Shaping a nanobody against a ParE-like toxin

A single aspartate, set on a helix among lysines and hydrophobic side chains, is the only acidic residue in this binding site. It belongs to a ParE-like toxin domain protein from a bacterial type II toxin-antitoxin system, and our binder is a nanobody. Nothing here is measured in a lab: every structure and outcome is a computer prediction.

Target sequence: MNKIIASNHFLKFKKKSPKKLQLEIDNEVKNIINNPEIGELKKGDLKTIRIYKFRYKAQFYLLSYEVKGKTLYLYLVGTHENYYKQLKRYLS

Starting nanobody: QVQLQESGGGLVQPGGSLRLSCSASGSSISNYTMGWYRQALGKQRELVANISDEGITLYIDSVKGRFTISRDNAKNMVYLQMNSLKPEDTAVYFCNAAEDLFGFLGSGSDYWGQGTQVTVSS

This is the structural model for those sequences.
């Protein structure tokens, strides 16, 4: 793993987040770099996209990503509500 | 401790190329994440690309395949090769040195250059 491509949606969510959540998101991305298969692989229209779930305080977050060769694509991070609708819209 | 100076900006036509350079002095960049940010008129500064001390690169989606960040620790230099330039790439570009891989502000020191103007216009 030597390259990361971050979507505008991912970066916007992170930038609007409190600093401690930004750090948590960074740590979770490091976990994905160290173990790219940690997220649950999805089927259908989402093909090789993985969803990584993590908890921060009392809230669950989802992080969608894909690994193509040595490149990690970070697509969307957010809370569970309407997450898959947003992800399909971004990927279309 | 680290002082950064950008160069290589200018006026270029759409589809053109520029190579930005960032010269660091005062300390080695070997242990820093180096980055390029840009600020268009009337907008907030945004990340363009980062390169970790271990050579892991990060790009925003809008520049993937067009921009390449690189570092030369022996020369204390960081570069941004910008190809297939578009009018929306017009901005002041800033070099950044940070101790944190993904820009966690407030956990360490951040150092910024003065910026170099890139203008993409026909």
């Amino acid at each position: 793993m030597n390259k990361i491509i971050a979507s505008n949606h991912f970066l916007k969510f992170k930038k609007k987040s409190p600093k401690k959540l930004q750090l948590e998101i960074d740590n979770e991305v490091k976990n994905i770099i160290n173990n790219p298969e940690i997220g649950e692989l999805k089927k259908g229209d989402l093909k090789t996209i993985r969803i990584y779930k993590f908890r921060y305080k009392a809230q669950f977050y989802l992080l969608s990503y894909e690994v193509k060769g040595k490149t990690l694509y970070l697509y969307l991070v957010g809370t569970h509500e309407n997450y898959y609708k947003q992800l399909k819209r971004y990927l279309s | 401790q680290v002082q950064l100076q950008e160069s290589g900006g200018g006026l270029v036509q759409p589809g053109g190329s520029l190579r930005l350079s960032c010269s660091a002095s005062g300390s080695s960049i070997s242990n820093y994440t180096m980055g390029w940010y840009r600020q268009a008129l009337g907008k907030q500064r945004e990340l363009v690309a980062n390169i970790s001390d271990e050579g892991i690169t990060l790009y925003i989606d809008s520049v993937k395949g067009r921009f390449t960040i690189s570092r030369d620790n022996a020369k204390n230099m960081v570069y941004l090769q910008m190809n297939s330039l578009k009018p929306e790439d017009t901005a002041v570009y800033f070099c950044n040195a940070a101790e944190d891989l993904f820009g966690f502000l407030g956990s360490g020191s951040d150092y910024w250059g003065q910026g170099t103007q890139v203008t993409v216009s026909s």

Numbering runs sequentially along each chain, without an antibody scheme. At the start, binder residues 57 to 61, in and just after CDR2, form backbone hydrogen bonds along the target's first strand, from Asn2 to Ala6. CDR3 faces the helix carrying the aspartate, Asp26. Each trial mutates the binder and is compared with the reference, the best design so far.

Trial 1 combines p.Tyr59Ile in CDR2 with p.Phe102Leu and p.Phe104Ile in CDR3. Tyr59 lies against target Lys3 and Ile5, Phe102 covers target Asp26, Val29, Lys30 and Ile33, and Phe104 has no lasting contact. The result is a predicted loss. Ile59 keeps only the backbone bonds, Leu102 only Lys30, and Ile104 reaches target Ile4. Thinner coverage of both strand and helix may explain it.

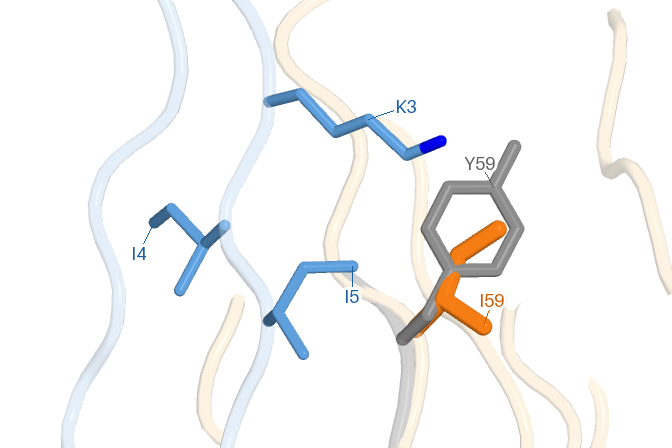
Position 59 in p.Tyr59Ile, with the old side chain gray, the new one orange, and target Lys3, Ile4 and Ile5 blue. Only one of the repeated predictions is pictured each time, with dashes for its possible hydrogen bonds; a bond that most other predictions lack is treated as absent in the text.

Trial 2 makes p.Gly55Tyr and p.Leu58Glu in CDR2, where Gly55 grazes target Asn2 and Leu58 rests on target Ile4. The variant scores far below the reference, and no reliable binding arrangement emerges. A charge beside hydrophobic Ile4 could be costly, as could a bulky ring in place of a flexible glycine.

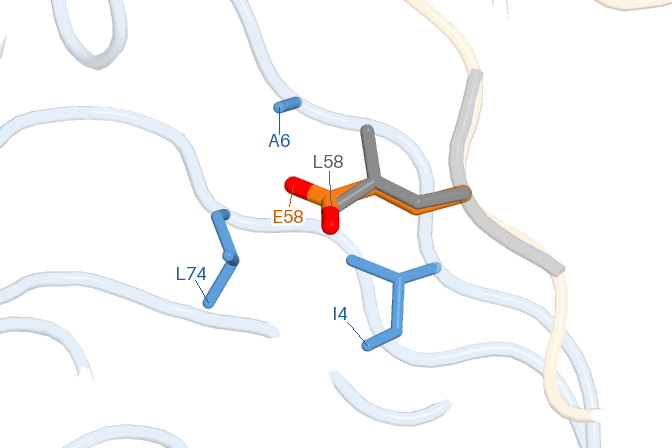
The p.Leu58Glu mutation, overlaid on the earlier pose, with target Ile4, Ala6 and Leu74.

Trial 3 swaps two CDR3 neighbors through p.Leu101Phe and p.Phe102Leu. Leu101 only brushes target Lys30, while Phe102 spans Asp26 to Ile33. The swap is predicted to be beneficial and becomes the reference. Phe101 now covers target Lys30 and Ile33, Leu102 takes Asp26 and Val29, and binder Leu58 adds target Ala6. Two side chains sharing the helix face probably fit it better than one.

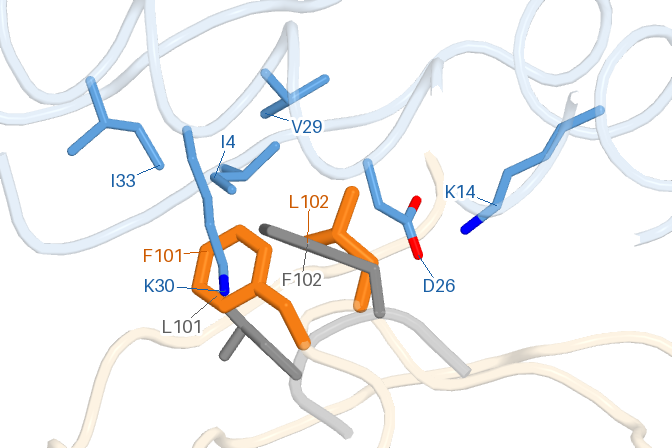
The p.Leu101Phe and p.Phe102Leu mutations with target Ile4, Lys14, Asp26, Val29, Lys30 and Ile33.

Trial 4 pairs p.Tyr59Trp with p.Gly103Asn. Tyr59 contacts target Lys3 and Ile5, and Gly103 skims target Lys14. A large predicted loss follows. Trp59 keeps the backbone bonds but loses Ile5, Asn103 makes only glancing contact, and binder Leu58 leaves target Ala6. New contacts, including a salt bridge from binder Asp100 to target Lys30, do not compensate. The larger ring may fit poorly, or the loop may need glycine's flexibility.

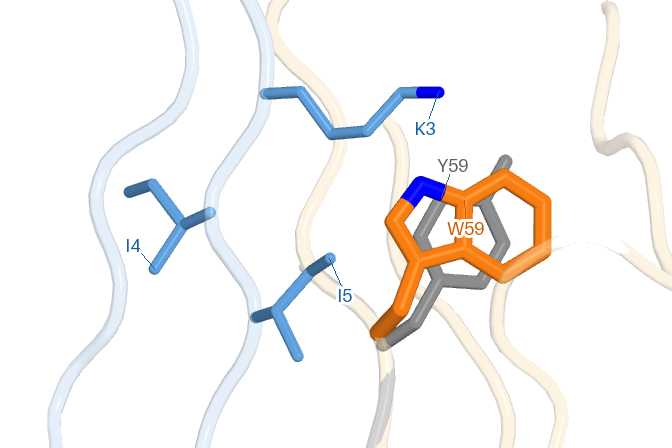
The p.Tyr59Trp mutation with target Lys3, Ile4 and Ile5.

Trial 5 brings together p.Tyr59Trp, p.Leu102Asn and p.Phe104Gln. Tyr59 sits on the target strand, Leu102 on target Asp26 and Val29, and Phe104, in this reference, on target Lys19 and Gln22. The set is predicted to be strongly deleterious. The nanobody docks differently, with Trp59 and Gln104 lacking stable partners and Asn102 just reaching target Tyr90. Amides plausibly make poor substitutes for hydrophobic packing, though tryptophan may share the blame.

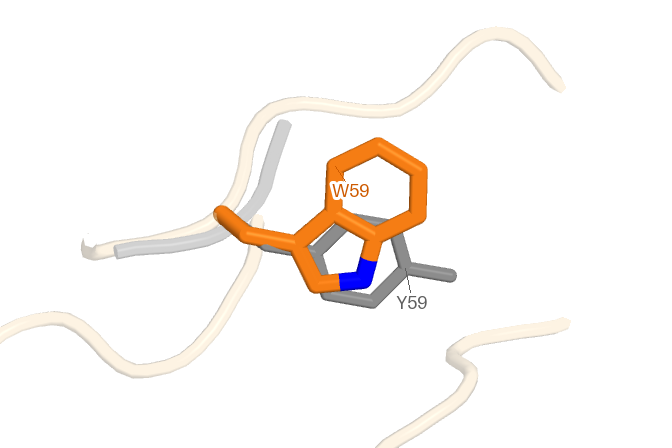
The p.Tyr59Trp mutation, with the old binder overlaid on the new pose and no target residue near enough to draw.

Trial 6 tests p.Tyr59Ile with p.Phe104Thr, replacing the rings that contact target Lys3 and Ile5, and Lys19 and Gln22, respectively. The pair is predicted to be neutral, so the reference stays. Ile59 retains the backbone bonds to target Ile4 and Ala6, while Thr104 holds no contact. Both rings appear dispensable here, suggesting that backbone pairing does much of the work at 59.

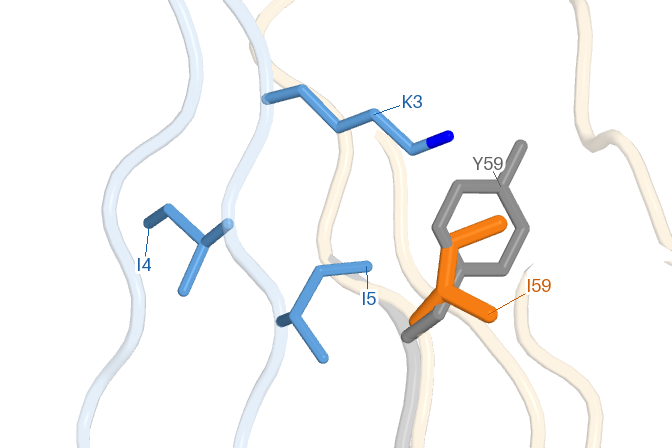
The p.Tyr59Ile mutation with target Lys3, Ile4 and Ile5.

Trial 7 is p.Leu105Val alone, at a CDR3 residue with no consistent target contact. It scores far below the reference. The pose shifts, Val105 merely grazes target Lys19 and Gln22, and binder Leu58 loses target Ala6. Direct contacts explain little; valine's branching near the backbone may reshape this version of the loop.

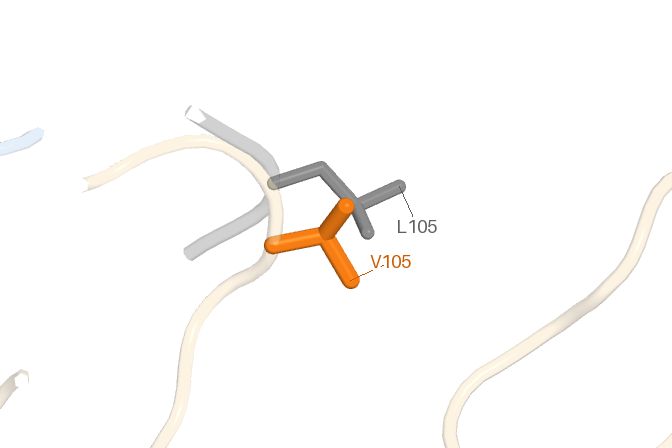
The p.Leu105Val mutation, with no target residue near enough to draw.

Trial 8 makes p.Asp100Gly in CDR3. Asp100 lightly touches target Leu23 and Asp26, putting like charges close together. This is a predicted gain, and it is carried forward. Gly100 touches just as lightly, but binder Leu102 gains target Phe10, and binder Leu105 forms a backbone hydrogen bond to target Gln22. Relief of repulsion, added flexibility or both probably let the loop settle.

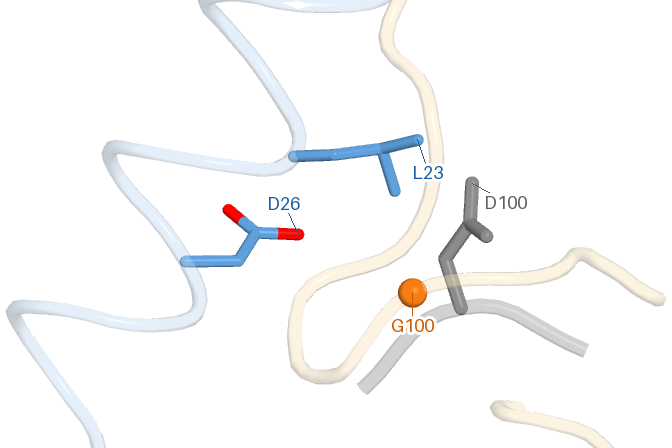
The p.Asp100Gly mutation with target Leu23 and Asp26.

Trial 9 introduces p.Ile56His, p.Tyr59Ala and p.Phe101His. Ile56 bridges target Ile4 and Ile33, Tyr59 lines the strand, and Phe101 covers target Asp26, Lys30 and Ile33. The combination is predicted to be very harmful, and the complex cannot be placed with confidence. Both hydrophobic partners of Ile33 become more polar while 59 loses its ring, so several supports likely weaken at once.

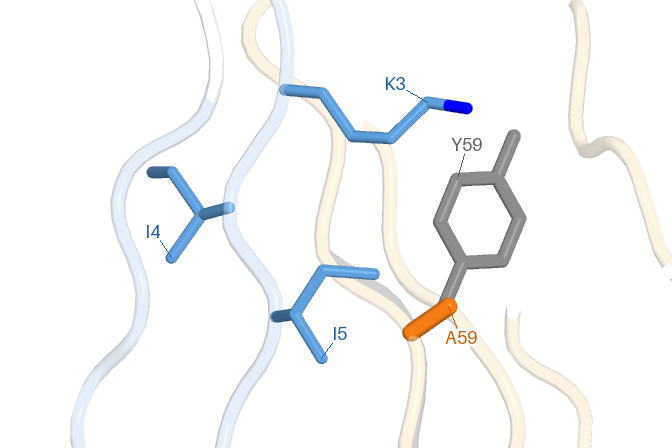
The p.Tyr59Ala mutation with target Lys3, Ile4 and Ile5.

Trial 10 is p.Leu105Phe. Leu105 now leans on target Lys15 and bonds through its backbone to Gln22. The variant scores level with the reference, which stands. Phe105 keeps those interactions and adds packing on target Leu11, Lys14 and Gln22. More contact does not automatically improve a prediction.

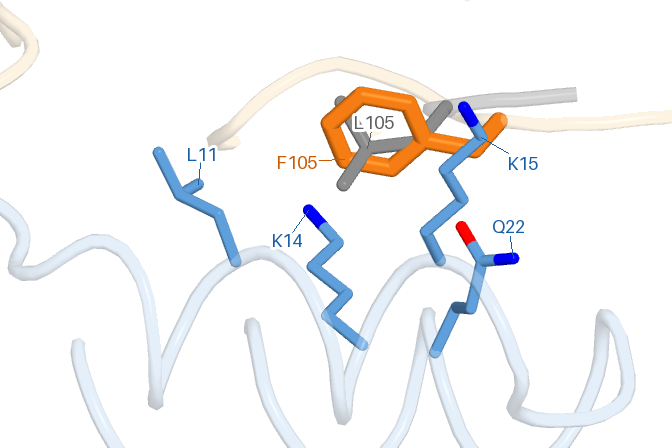
The p.Leu105Phe mutation with target Leu11, Lys14, Lys15 and Gln22.

Trial 11 alters CDR3 with p.Gly100His, p.Leu102Phe and p.Ser109Lys. Gly100 skims target Leu23 and Asp26, Leu102 nestles against target Phe10, Asp26 and Val29, and Ser109 hydrogen-bonds to target Lys19. The predicted loss is large. His100 packs on Leu23, but Phe102 hardly engages and Lys109 finds no partner. The backbone bonds from binder Gly103 to target Lys14 and Leu105 to Gln22 disappear. Extra bulk may displace the loop, and Lys19 may repel the new lysine.

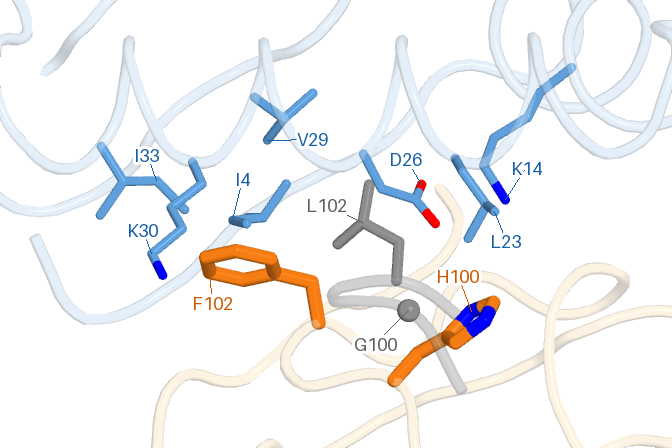
The p.Leu102Phe and p.Gly100His mutations with target Ile4, Lys14, Leu23, Asp26, Val29, Lys30 and Ile33.

Trial 12 makes p.Leu105Met, again replacing the leucine beside target Lys15 and Gln22. It is predicted to be harmless but offers no advance and is not kept. Met105 preserves the backbone bond and packs on target Leu11, Lys14 and Lys15. With Gly100 present, this position seems to accept several hydrophobic shapes.

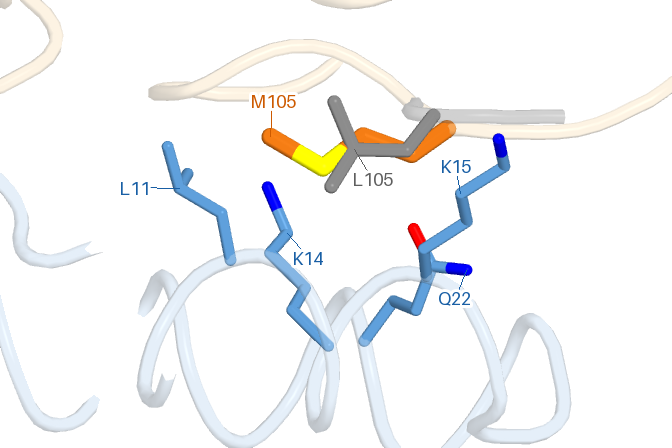
The p.Leu105Met mutation with target Leu11, Lys14, Lys15 and Gln22.

Trial 13 is p.Phe104Asp, at a residue that by now only brushes target Gln22. The change is predicted to be neutral, leaving the reference in place. Asp104 is equally peripheral, while binder Ser107 gains contact with target Lys19. A side chain so little engaged can apparently change character freely.

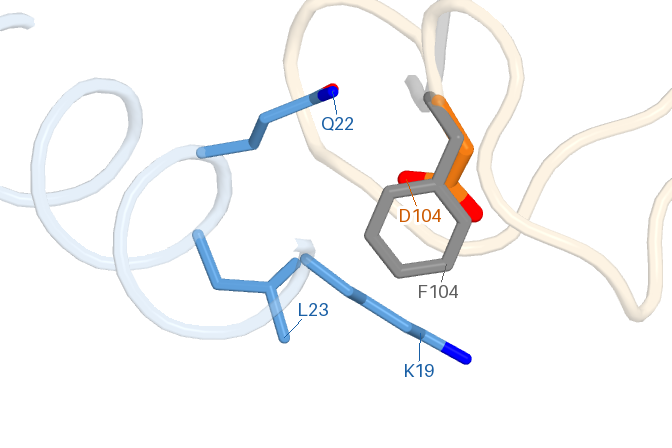
The p.Phe104Asp mutation with target Lys19, Gln22 and Leu23.

Trial 14 couples p.Tyr59Glu with p.Ser109Arg. Tyr59 lies along target Lys3 and Ile5, and Ser109 bonds to target Lys19. The variant scores far below the reference. Glu59 keeps the strand contacts and adds a salt bridge to Lys3, but Arg109 has no stable partner, and binder Leu102 loses its hold on target Phe10 and Asp26. As in trial 11, a positive charge at 109 accompanies a loosened CDR3, although neither trial isolates it.

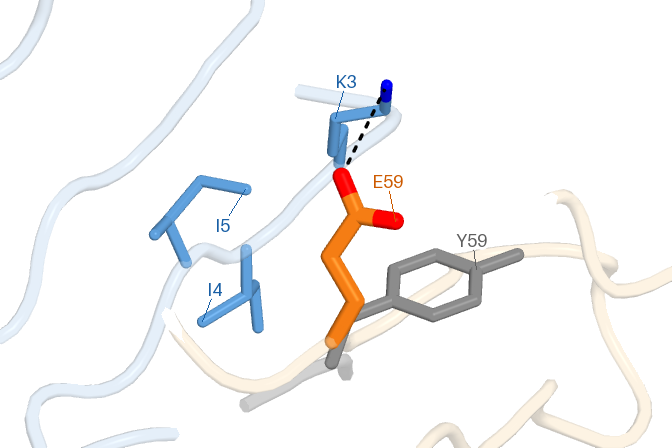
The p.Tyr59Glu mutation with target Lys3, Ile4 and Ile5.

Trial 15 combines p.Glu99Arg, p.Phe104Asp and p.Leu105Val in CDR3. Glu99 makes no sustained contact, Phe104 grazes target Gln22, and Leu105 engages target Lys15 and Gln22. Together they are predicted to be helpful and become the reference. Arg99 stays off the target, Asp104 brushes Lys14 and Gln22, and Val105 packs on Gln22 and Leu23, while binder Gly103 loses its bond to Lys14. These contacts do not clearly explain the gain. Valine brought a large predicted loss in trial 7, so its effect seems to depend on the surrounding loop.

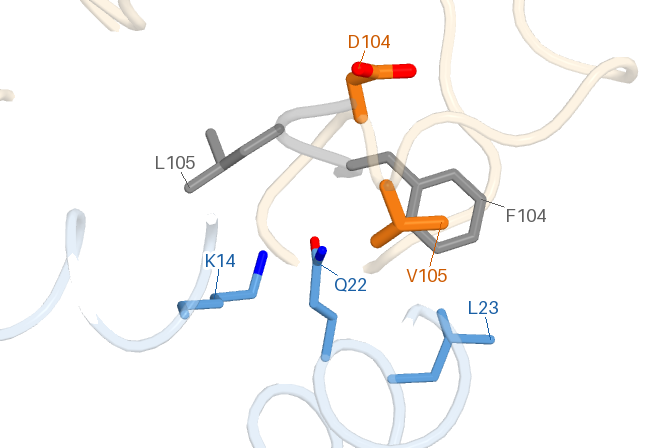
The p.Leu105Val and p.Phe104Asp mutations, with the old binder overlaid on the new pose, beside target Lys14, Gln22 and Leu23.

Trial 16 makes p.Thr57Glu in CDR2 and p.Ser107Tyr in CDR3. Thr57 pairs with the backbone of target Asn2 and Ile4 and adds a side-chain bond to Asn2, while Ser107 skims target Lys19. The variant scores about even, and the reference is retained. Glu57 keeps only the backbone pairing, and Tyr107 packs on Lys19 and Leu23. The changes may offset each other, or both may matter little.

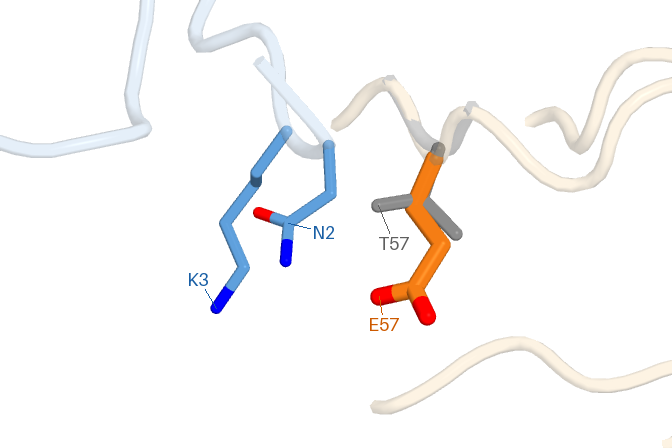
The p.Thr57Glu mutation with target Asn2 and Lys3.

The best design is that of trial 15, carrying p.Glu99Arg, p.Asp100Gly, p.Leu101Phe, p.Phe102Leu, p.Phe104Asp and p.Leu105Val, all in CDR3. It scores far above the start, with a confidently predicted interface.

Final nanobody: QVQLQESGGGLVQPGGSLRLSCSASGSSISNYTMGWYRQALGKQRELVANISDEGITLYIDSVKGRFTISRDNAKNMVYLQMNSLKPEDTAVYFCNAARGFLGDVGSGSDYWGQGTQVTVSS

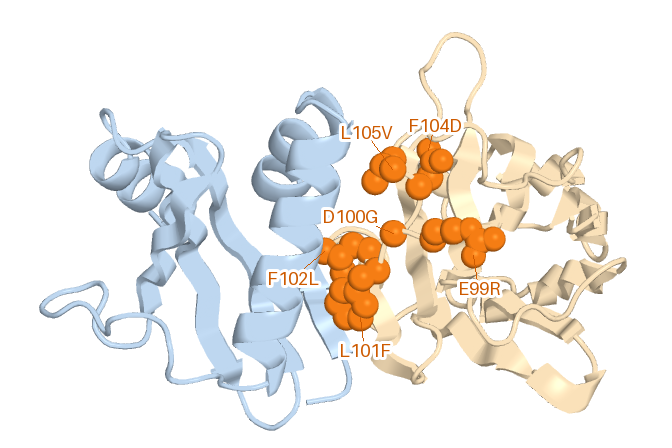
The final complex, with the target pale blue, the binder pale orange and side chains that differ from the start as orange spheres.

The predictions favor a binder that holds both strand and helices. Binder positions 57, 59 and 61 pair with the backbone from target Asn2 to Ala6, supported by hydrophobic Ile56, Leu58 and Ile60. Tyrosine suits 59, and isoleucine can be tolerated. On the helices, the favored arrangement is Phe101 over target Lys30 and Ile33, Leu102 against Phe10 and Val29, and glycine at 100 beside Asp26. Position 104 is permissive, while 105 takes a hydrophobic side chain matched to its loop.

The clearest thing to avoid is aspartate at 100, next to the target's own. Polar replacements at 56, 58, 101 or 102, tryptophan at 59, loss of glycine at 55 or 103, and positive charge at 109 also deserve caution, though each appears only alongside other mutations in designs with large predicted losses.